Nanobody mutations against a DUF952 domain-containing protein

The target was a DUF952 domain-containing protein from an Anaerolineae bacterium: MLYHLISRSQFDGQPADEPYFAASLADEGFIHLSATPQQVAWVAANLYPDVLDLAVLVIDESLLTAPVRYDETPDGVFPHLYGTLDRDAIVAIEPVWAIVAHGGC

The starting nanobody, numbered sequentially along its chain, was: QVQLQESGGGSVQPGGSLTLSCAASGYTKSIAIEGWFRQAPGKENEGVAAIFLFTGGTTYADSVKGRFTISRDNAKDTVYLRMNSLKPEDTAIYYCASFVAGKTPDLSKLYWGQGTQVTVSS

Computed backbone of the complex, before any changes:
């Protein structure tokens, strides 16, 4: 599973009959993903501390149509999705702490 | 680096209330997220509630929303879980946990307490 953090209201505000779009796809050429619950928790704490309705899209990477690359960043190696995120690949929407529960032990 | 000590567990009747406490000690200044998990016999860990220390933002499992309240006293490095309207299905070992955010995810760690038993029985 791969993970993507987003405001729940921002996610719900997008048409359900269209692919999910993140601004980073237009601005940077890819969508930011996390590969582990540890990366999810770190991203939530450091990059989204002010987002009170933060949610985690749980992604089945086998259902993605765009390529995933594991890119070196200053903060470690992260998966990046180079294209749109098909909604069929989103298998769940969970709070951050629920994701940490699955990987924390 | 971080030690967590839970207290406040015990036995109550359905509809009762308990408040759990978790005192953190050691190197606590990098704790970024703190909260509670629970594990009932034969079940996987469930994330119950958490608080983001920078903002005070909170999150809850759907099963406890409206009944449980998480809060933190930052001066005491202590997180609380007030549990109201307790049900038999809330019976579990409750663990405090603290996510210490390092400079990168690889330098980050989740610390656990030893657990405290909560039993709700009719």
């Amino acid at each position: 599973m791969l993970y993507h953090l987003i405001s729940r209201s921002q996610f719900d505000g997008q048409p359900a009959d269209e692919p999910y779009f993140a601004a980073s796809l237009a601005d940077e050429g890819f969508i930011h993903l996390s590969a582990t619950p540890q990366q999810v928790a770190w991203v939530a704490a450091n990059l989204y501390p002010d987002v009170l309705d933060l949610a985690v899209l749980v992604i089945d990477e086998s259902l993605l149509t765009a390529p995933v690359r594991y890119d070196e960043t200053p903060d470690g190696v992260f998966p990046h999705l180079y294209g749109t995120l098909d909604r069929d690949a989103i298998v769940a929407i969970e709070p951050v702490w629920a994701i940490v529960a699955h990987g924390g032990c | 680096q971080v030690q967590l000590q839970e207290s406040g567990g015990g036995s109550v009747q359905p509809g009762g209330s308990l408040t759990l406490s978790c005192a953190a000690s050691g190197y606590t200044k990098s704790i970024a997220i703190e909260g509670w998990f629970r594990q009932a016999p034969g079940k996987e860990n469930e994330g119950v509630a958490a608080i983001f220390l920078f903002t005070g933002g909170t999150t809850y499992a759907d099963s406890v929303k409206g009944r449980f309240t998480i809060s933190r006293d930052n001066a005491k490095d202590t997180v609380y879980l007030r549990m109201n309207s307790l049900k038999p299905e809330d019976t579990a070992i409750y663990y405090c946990a603290s996510f210490v955010a390092g400079k990168t995810p690889d330098l980050s760690k989740l610390y656990w307490g030893q657990g405290t038993q909560v039993t709700v029985s009719s």

All structures and changes in binding described here were computed, and none was checked by experiment.

The mutant Gly102Pro + Pro105Asp + Leu110Asn ranked far lower than the starting design and had no reliable pose. In the binder's CDR3, Gly102 had made a backbone hydrogen bond to target Trp42, Pro105 had nestled against target Gln38, Gln39, Trp42, Asp75 and Phe78, and Leu110 had covered target Val100. Proline restricts the backbone, and the other replacements put polar groups at nonpolar contacts, so any of them could have been responsible.

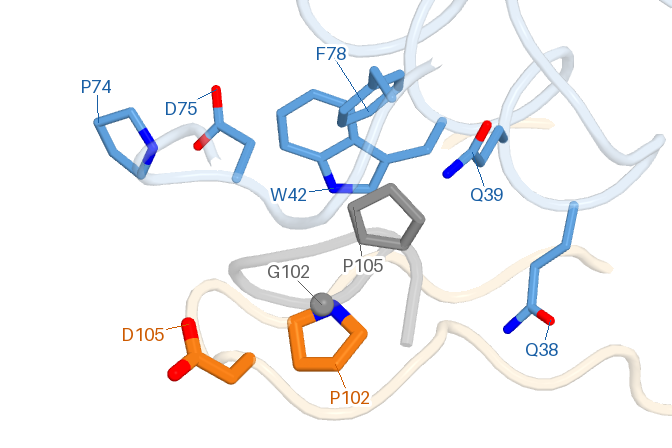
Pro105Asp and Gly102Pro laid onto the earlier pose near target Gln38, Trp42 and Phe78, with old side chains gray, new ones orange and target residues blue. Only one of the repeated predictions is pictured each time, with dashes for its possible hydrogen bonds; a bond that most other predictions lack is treated as absent in the text.

Pro105Lys alone was predicted to weaken binding greatly, leaving the docking uncertain. The proline had rested its ring against target Trp42 and Phe78 while its backbone hydrogen-bonded to target Gln38. A long, charged lysine probably could neither fill that niche nor hold the loop in shape.

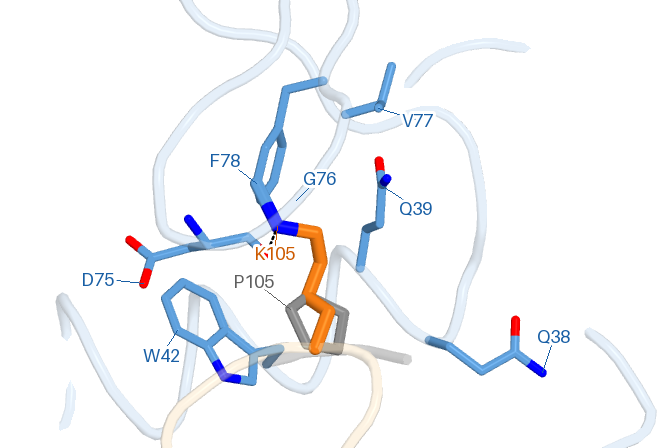
Pro105Lys with target Gln38, Trp42, Asp75 and Phe78.

Phe54Ser, in CDR2, improved predicted binding and became the current lead. The phenylalanine had lain against target Pro49, which serine only grazed. Nearby, binder Phe52 left target Val96 for Ala44 and Ala45, and binder Thr55 hydrogen-bonded to the backbone of target Pro49. Removing the bulky ring may have let the loop settle more favorably.

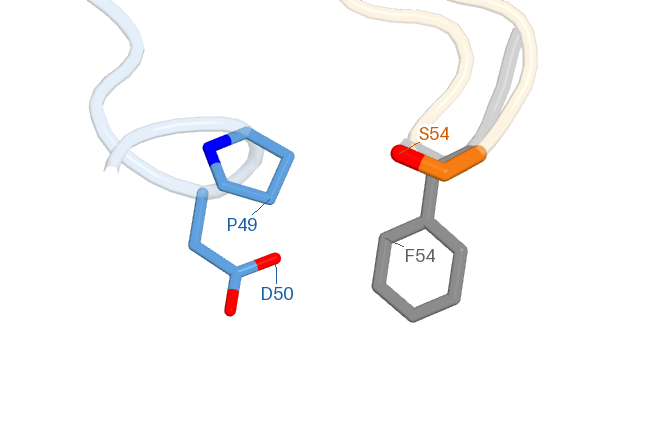
Phe54Ser with target Pro49 and Asp50.

With Lys103Tyr + Thr104Tyr + Ser108Asn, the model made binding much less likely and found no dependable pose. In CDR3, Lys103 had only brushed target Trp42 and Asp75, Thr104 had leaned on that aspartate, and Ser108 had made a backbone hydrogen bond to target Gln38. Adjacent tyrosines might have crowded the loop, although their effect was not separated from the asparagine's.

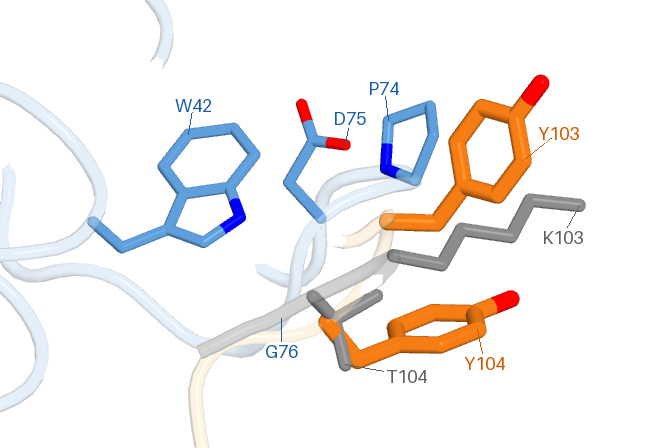
Thr104Tyr and Lys103Tyr with target Trp42, Pro74 and Asp75.

Ala32Met + Glu34Tyr + Ser54Gly ranked far below the current lead, without a convincing placement. Binder Ala32 and Glu34, in CDR1, had lightly touched target Ala45 and Trp97, respectively, and binder Ser54 had skimmed target Pro49. Such faint contacts did not explain the loss, though added bulk or a looser CDR2 could have contributed.

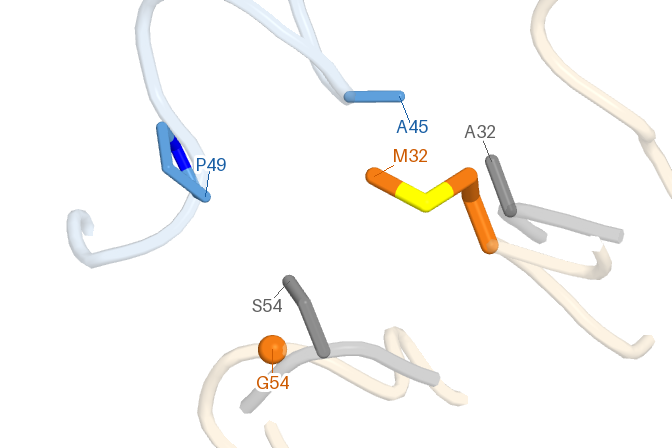
Ala32Met and Ser54Gly with target Ala45 and Pro49.

Ile33Val was predicted to weaken binding. This CDR1 isoleucine had spanned target Ala41, Ala45 and Trp97, whereas valine retained only the tryptophan, and binder Leu110 also lost contact with target Cys105. Isoleucine's extra carbon apparently supplied the reach needed to cover the small alanines on the target helix.

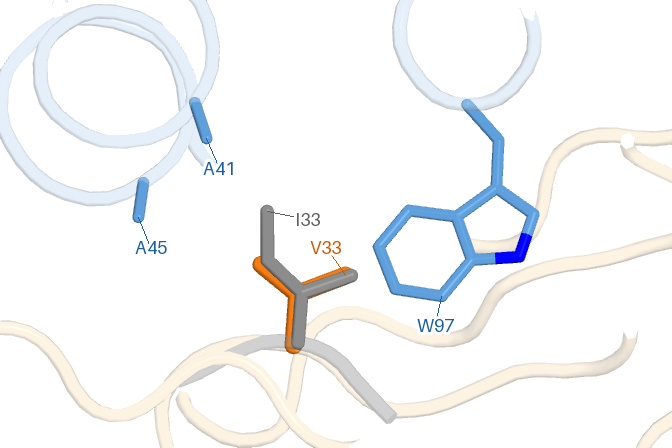
Ile33Val with target Ala41, Ala45 and Trp97.

For Thr55Asp + Gly102Glu + Thr104Ser, predicted binding fell steeply and the pose became indeterminate. Binder Thr55 had hydrogen-bonded to the backbone of target Pro49 and lain beside Asp50, while binder Gly102 and Thr104 had engaged target Trp42 and Asp75, respectively. Aspartate cannot normally donate a hydrogen bond as threonine does, and new negative charges near target aspartates were a plausible liability.

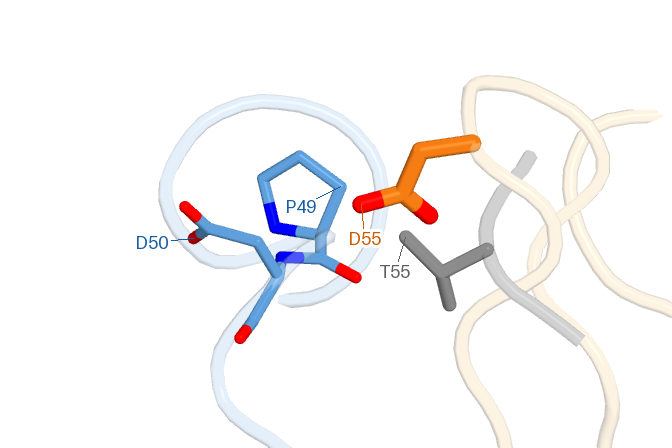
Thr55Asp with target Pro49 and Asp50.

Ala32Tyr + Phe99Trp + Lys103Arg was much less likely to bind, by the model, which could not place it reliably. Phe99 in CDR3 had fitted against target Ala41 and Trp42, while binder Ala32 and Lys103 had made only glancing contacts. Every replacement was larger, suggesting crowding without showing where.

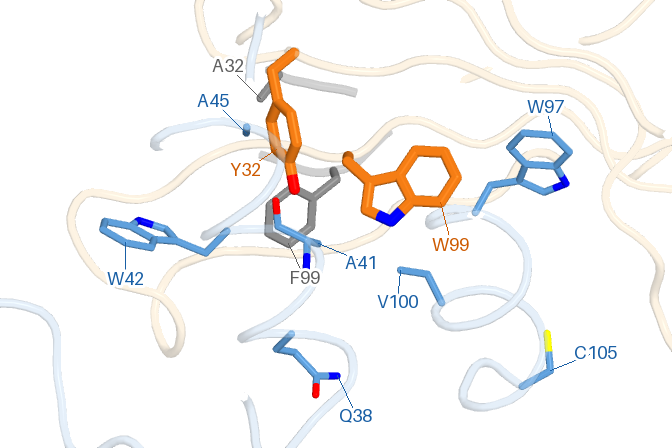
Phe99Trp and Ala32Tyr with target Ala41, Trp42, Ala45 and Trp97.

Under Gly35Asn + Ala50Met + Thr59Asn, the modelled interface deteriorated severely. All three binder positions remained near target Trp97, with Met50 against it as the alanine had been, and binder Ala61 and Phe52 gained contacts with target Trp97 and Pro49, respectively. However, binder Trp36 lost its backbone hydrogen bond to Trp97, and binder Ile33 parted from both Trp97 and target Ala41. The larger side chains may have displaced the tryptophan from its seat on the nanobody.

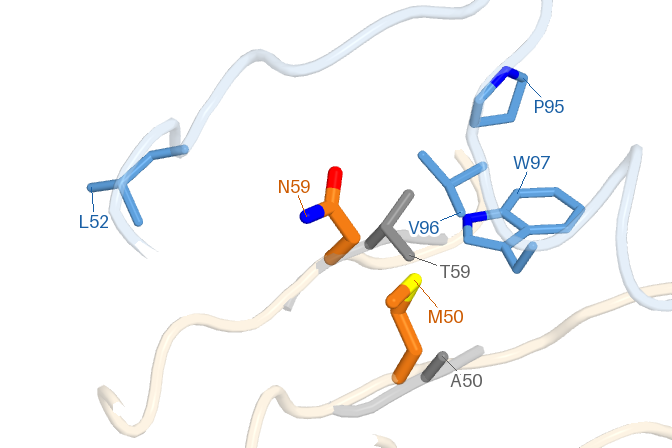
Thr59Asn and Ala50Met with target Leu52, Pro95 and Trp97.

Asp106Glu left predicted binding essentially unchanged and was not adopted. The CDR3 aspartate had just reached target Gln38, and glutamate made no lasting contact. The charge was preserved, and that marginal contact appeared to matter little.

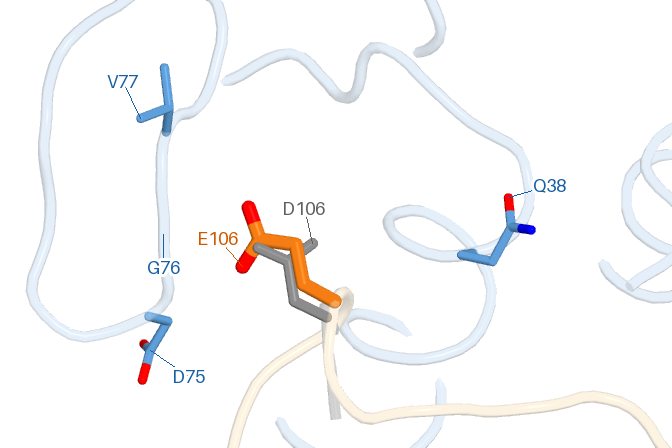
Asp106Glu with target Gln38 and Asp75.

Phe52His + Gly57Asn + Leu110Tyr ranked lower than the current lead. In CDR2, His52 and Asn57 formed hydrogen bonds to the backbones of target Ala45 and Val51, respectively, but the histidine gave up the phenylalanine's contact with target Ala44. Binder Tyr110 kept target Val100 and traded Cys105 for Gly104, while binder Ile33 lost target Ala41. Polar groups must shed water to bond, so the new hydrogen bonds may not have repaid the disturbed nonpolar packing.

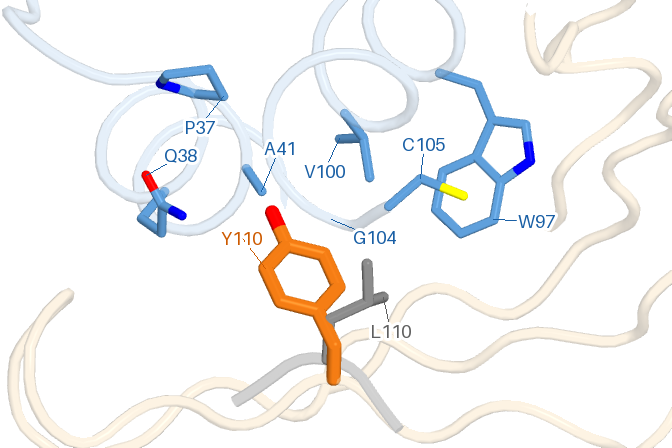
Leu110Tyr with target Val100, Gly104 and Cys105.

Pro105Gly sharply reduced predicted binding, and no trustworthy pose emerged. Glycine removed the ring that had met target Trp42 and Phe78 and made CDR3 more flexible. Since lysine had fared similarly, proline's particular shape and rigidity seemed to matter, beyond simply avoiding bulk or charge.

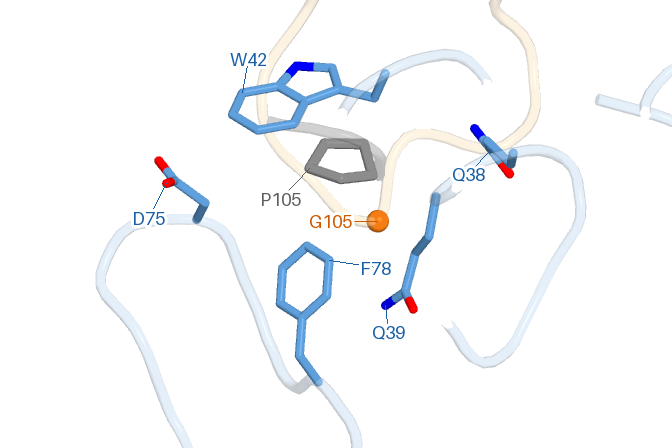
Pro105Gly laid onto the earlier pose near target Gln38, Trp42 and Phe78.

The model rated Ala32Leu + Ser54Thr + Leu110Val far less likely to bind and left its position unresolved. Binder Leu110 had reached target Val100 and Cys105, which a shorter valine might have missed. Binder positions 32 and 54 had hardly met the target, but this was another setback involving a larger residue at 32.

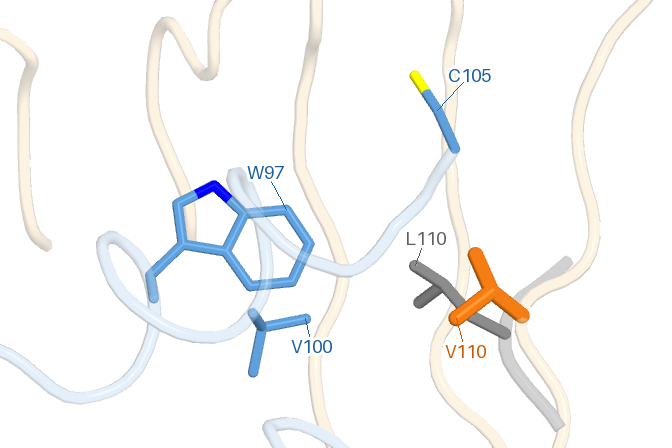
Leu110Val with target Trp97, Val100 and Cys105.

Ala50Val + Thr59Tyr + Asp106Gln was predicted to weaken binding drastically, with no secure docking. In CDR2, Ala50 had sat directly against target Trp97 and Thr59 at the fringe of target Pro95 and Trp97, while binder Asp106 had been peripheral. As with the mutant containing Ala50Met, extra volume around the tryptophan was a likely but unisolated cause.

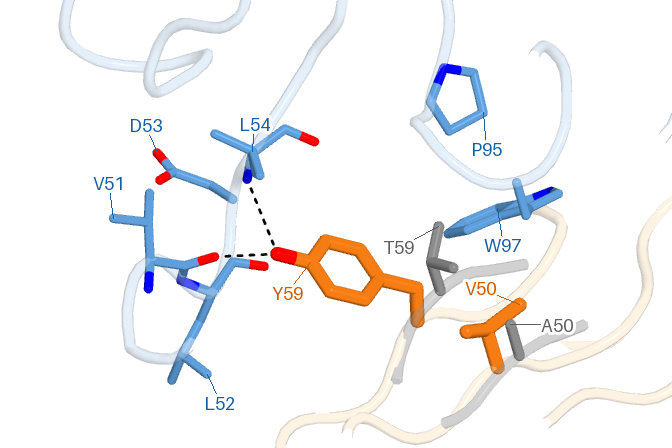
Thr59Tyr and Ala50Val with target Leu52, Pro95 and Trp97.

Gly57Val + Lys103Leu + Asp106Glu was predicted to strengthen binding and became the current lead. Where binder Gly57 had merely brushed target Leu52, valine packed against it and Asp50. Binder Leu103 stayed as marginal as the lysine, and Glu106, neutral when tested alone, again had no stable contact. Binder Phe52 gained target Pro49, while binder Leu110 lost target Cys105. The valine's added nonpolar surface offered the simplest explanation, though it was not tested separately.

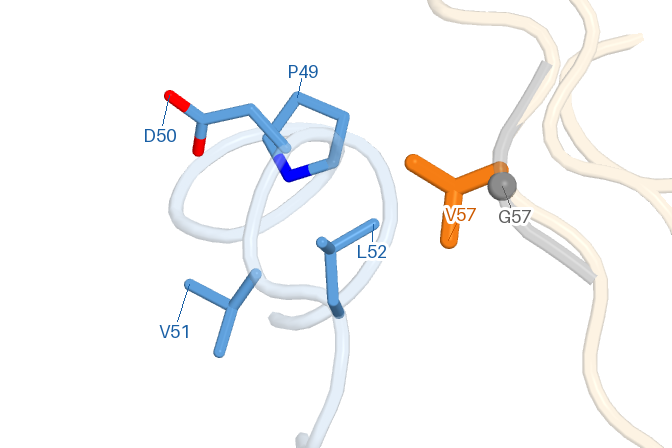
Gly57Val with target Asp50, Val51 and Leu52.

With Ala32Gly + Glu34Met + Gly56Ser, the modelled interface improved, and this mutant became the current lead. Binder positions 32 and 34 still only grazed target Ala45 and Trp97, and position 56 remained out of contact. The gains appeared elsewhere, as binder Ile31 met target Ala45 and framework Glu44 hydrogen-bonded to target His102. A subtle adjustment of CDR1, or removal of a charge near Trp97, may have helped, but no single mutation could be credited.

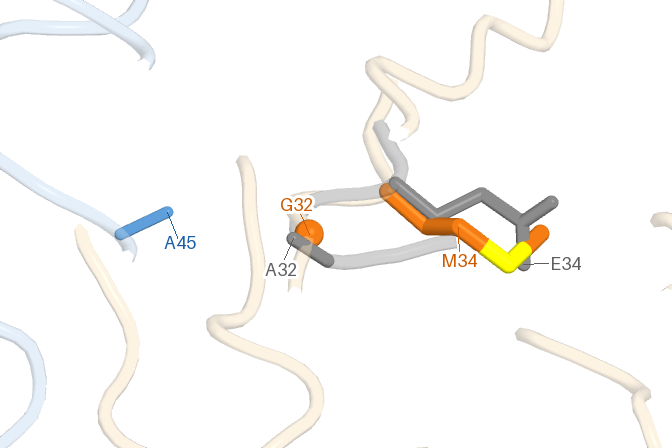
Ala32Gly and Glu34Met with target Ala45.

Lys29Ala ranked about level with the current lead and was not kept. Neither side chain at this CDR1 position engaged the target consistently. The hydrogen bond from binder Glu44 to target His102 disappeared without evident cost, suggesting that it contributed little.

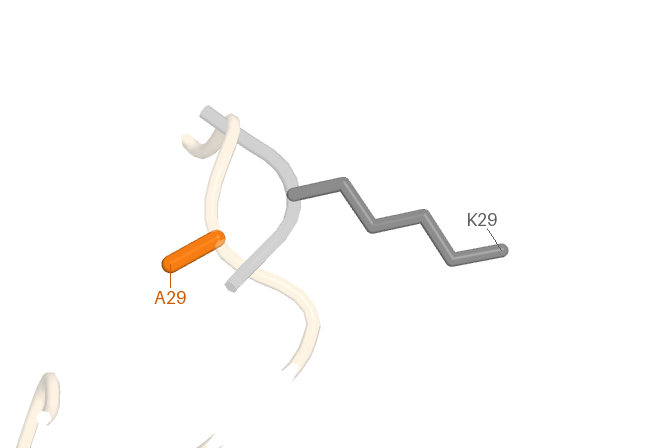
Lys29Ala, with no target residue close enough to be drawn.

Phe52Tyr + Thr59Ser + Phe99Tyr reduced predicted binding. Binder Tyr52 kept the phenylalanine's contacts, Ser59 lost the threonine's light touch on target Trp97, and Tyr99 added contact with target Ala45 and a hydrogen bond to the backbone of target Trp42. Meanwhile, binder Pro105 and Ser108 lost their backbone hydrogen bonds to target Gln38, and binder Ile33 lost target Ala41. Accommodating a new hydroxyl may have shifted CDR3, costing more than it gained.

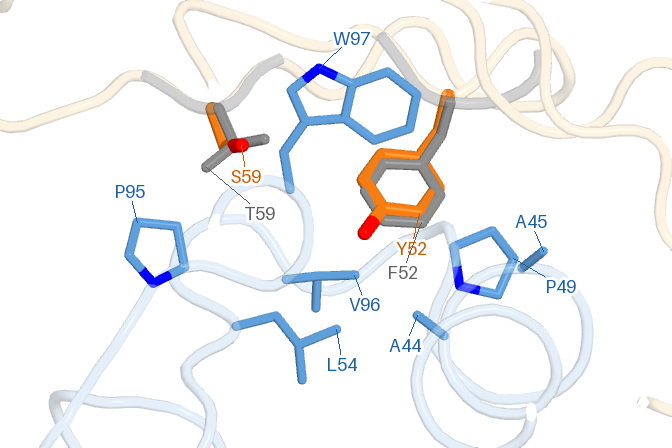
Phe52Tyr and Thr59Ser with target Ala44, Ala45, Pro49 and Pro95.

The best design carried Ala32Gly + Glu34Met + Phe54Ser + Gly56Ser + Gly57Val + Lys103Leu + Asp106Glu. It ranked far above the start and had a confidently predicted interface.

Its sequence was: QVQLQESGGGSVQPGGSLTLSCAASGYTKSIGIMGWFRQAPGKENEGVAAIFLSTSVTTYADSVKGRFTISRDNAKDTVYLRMNSLKPEDTAIYYCASFVAGLTPELSKLYWGQGTQVTVSS

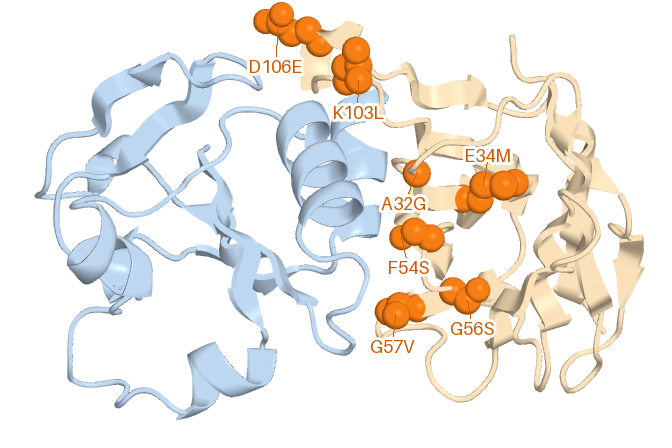
The final complex, with the target pale blue, the binder pale orange and side chains differing from the start as orange spheres.

Overall, the predictions favored a close, largely nonpolar fit around target Trp97 and the helix bearing Trp42. Trp97 was held by binder Ile33, Phe37, Ala50 and Ala97, with backbone hydrogen bonds from binder Trp36 and Ala49. Along the helix, the preferred binder had isoleucine's reach at 33, phenylalanines at 52 and 99, glycine at 102 and a rigid proline at 105, with the backbones of Pro105 and Ser108 bonded to target Gln38. Binder Leu110 covered target Val100. Beside the target loop from Pro49 to Leu52, the favored binder residues were a small serine at 54, a hydrogen-bonding threonine at 55 and a nonpolar valine at 57.

The predictions argued most directly against replacing binder Pro105 or shortening Ile33. On the weaker evidence of combined mutations, they also disfavored bulk at binder positions 32 and 50, added negative charge near target Asp50 and Asp75, and new hydrogen bonds gained at the expense of established contacts. Improvements came from the edges of the interface while its core residues were left intact.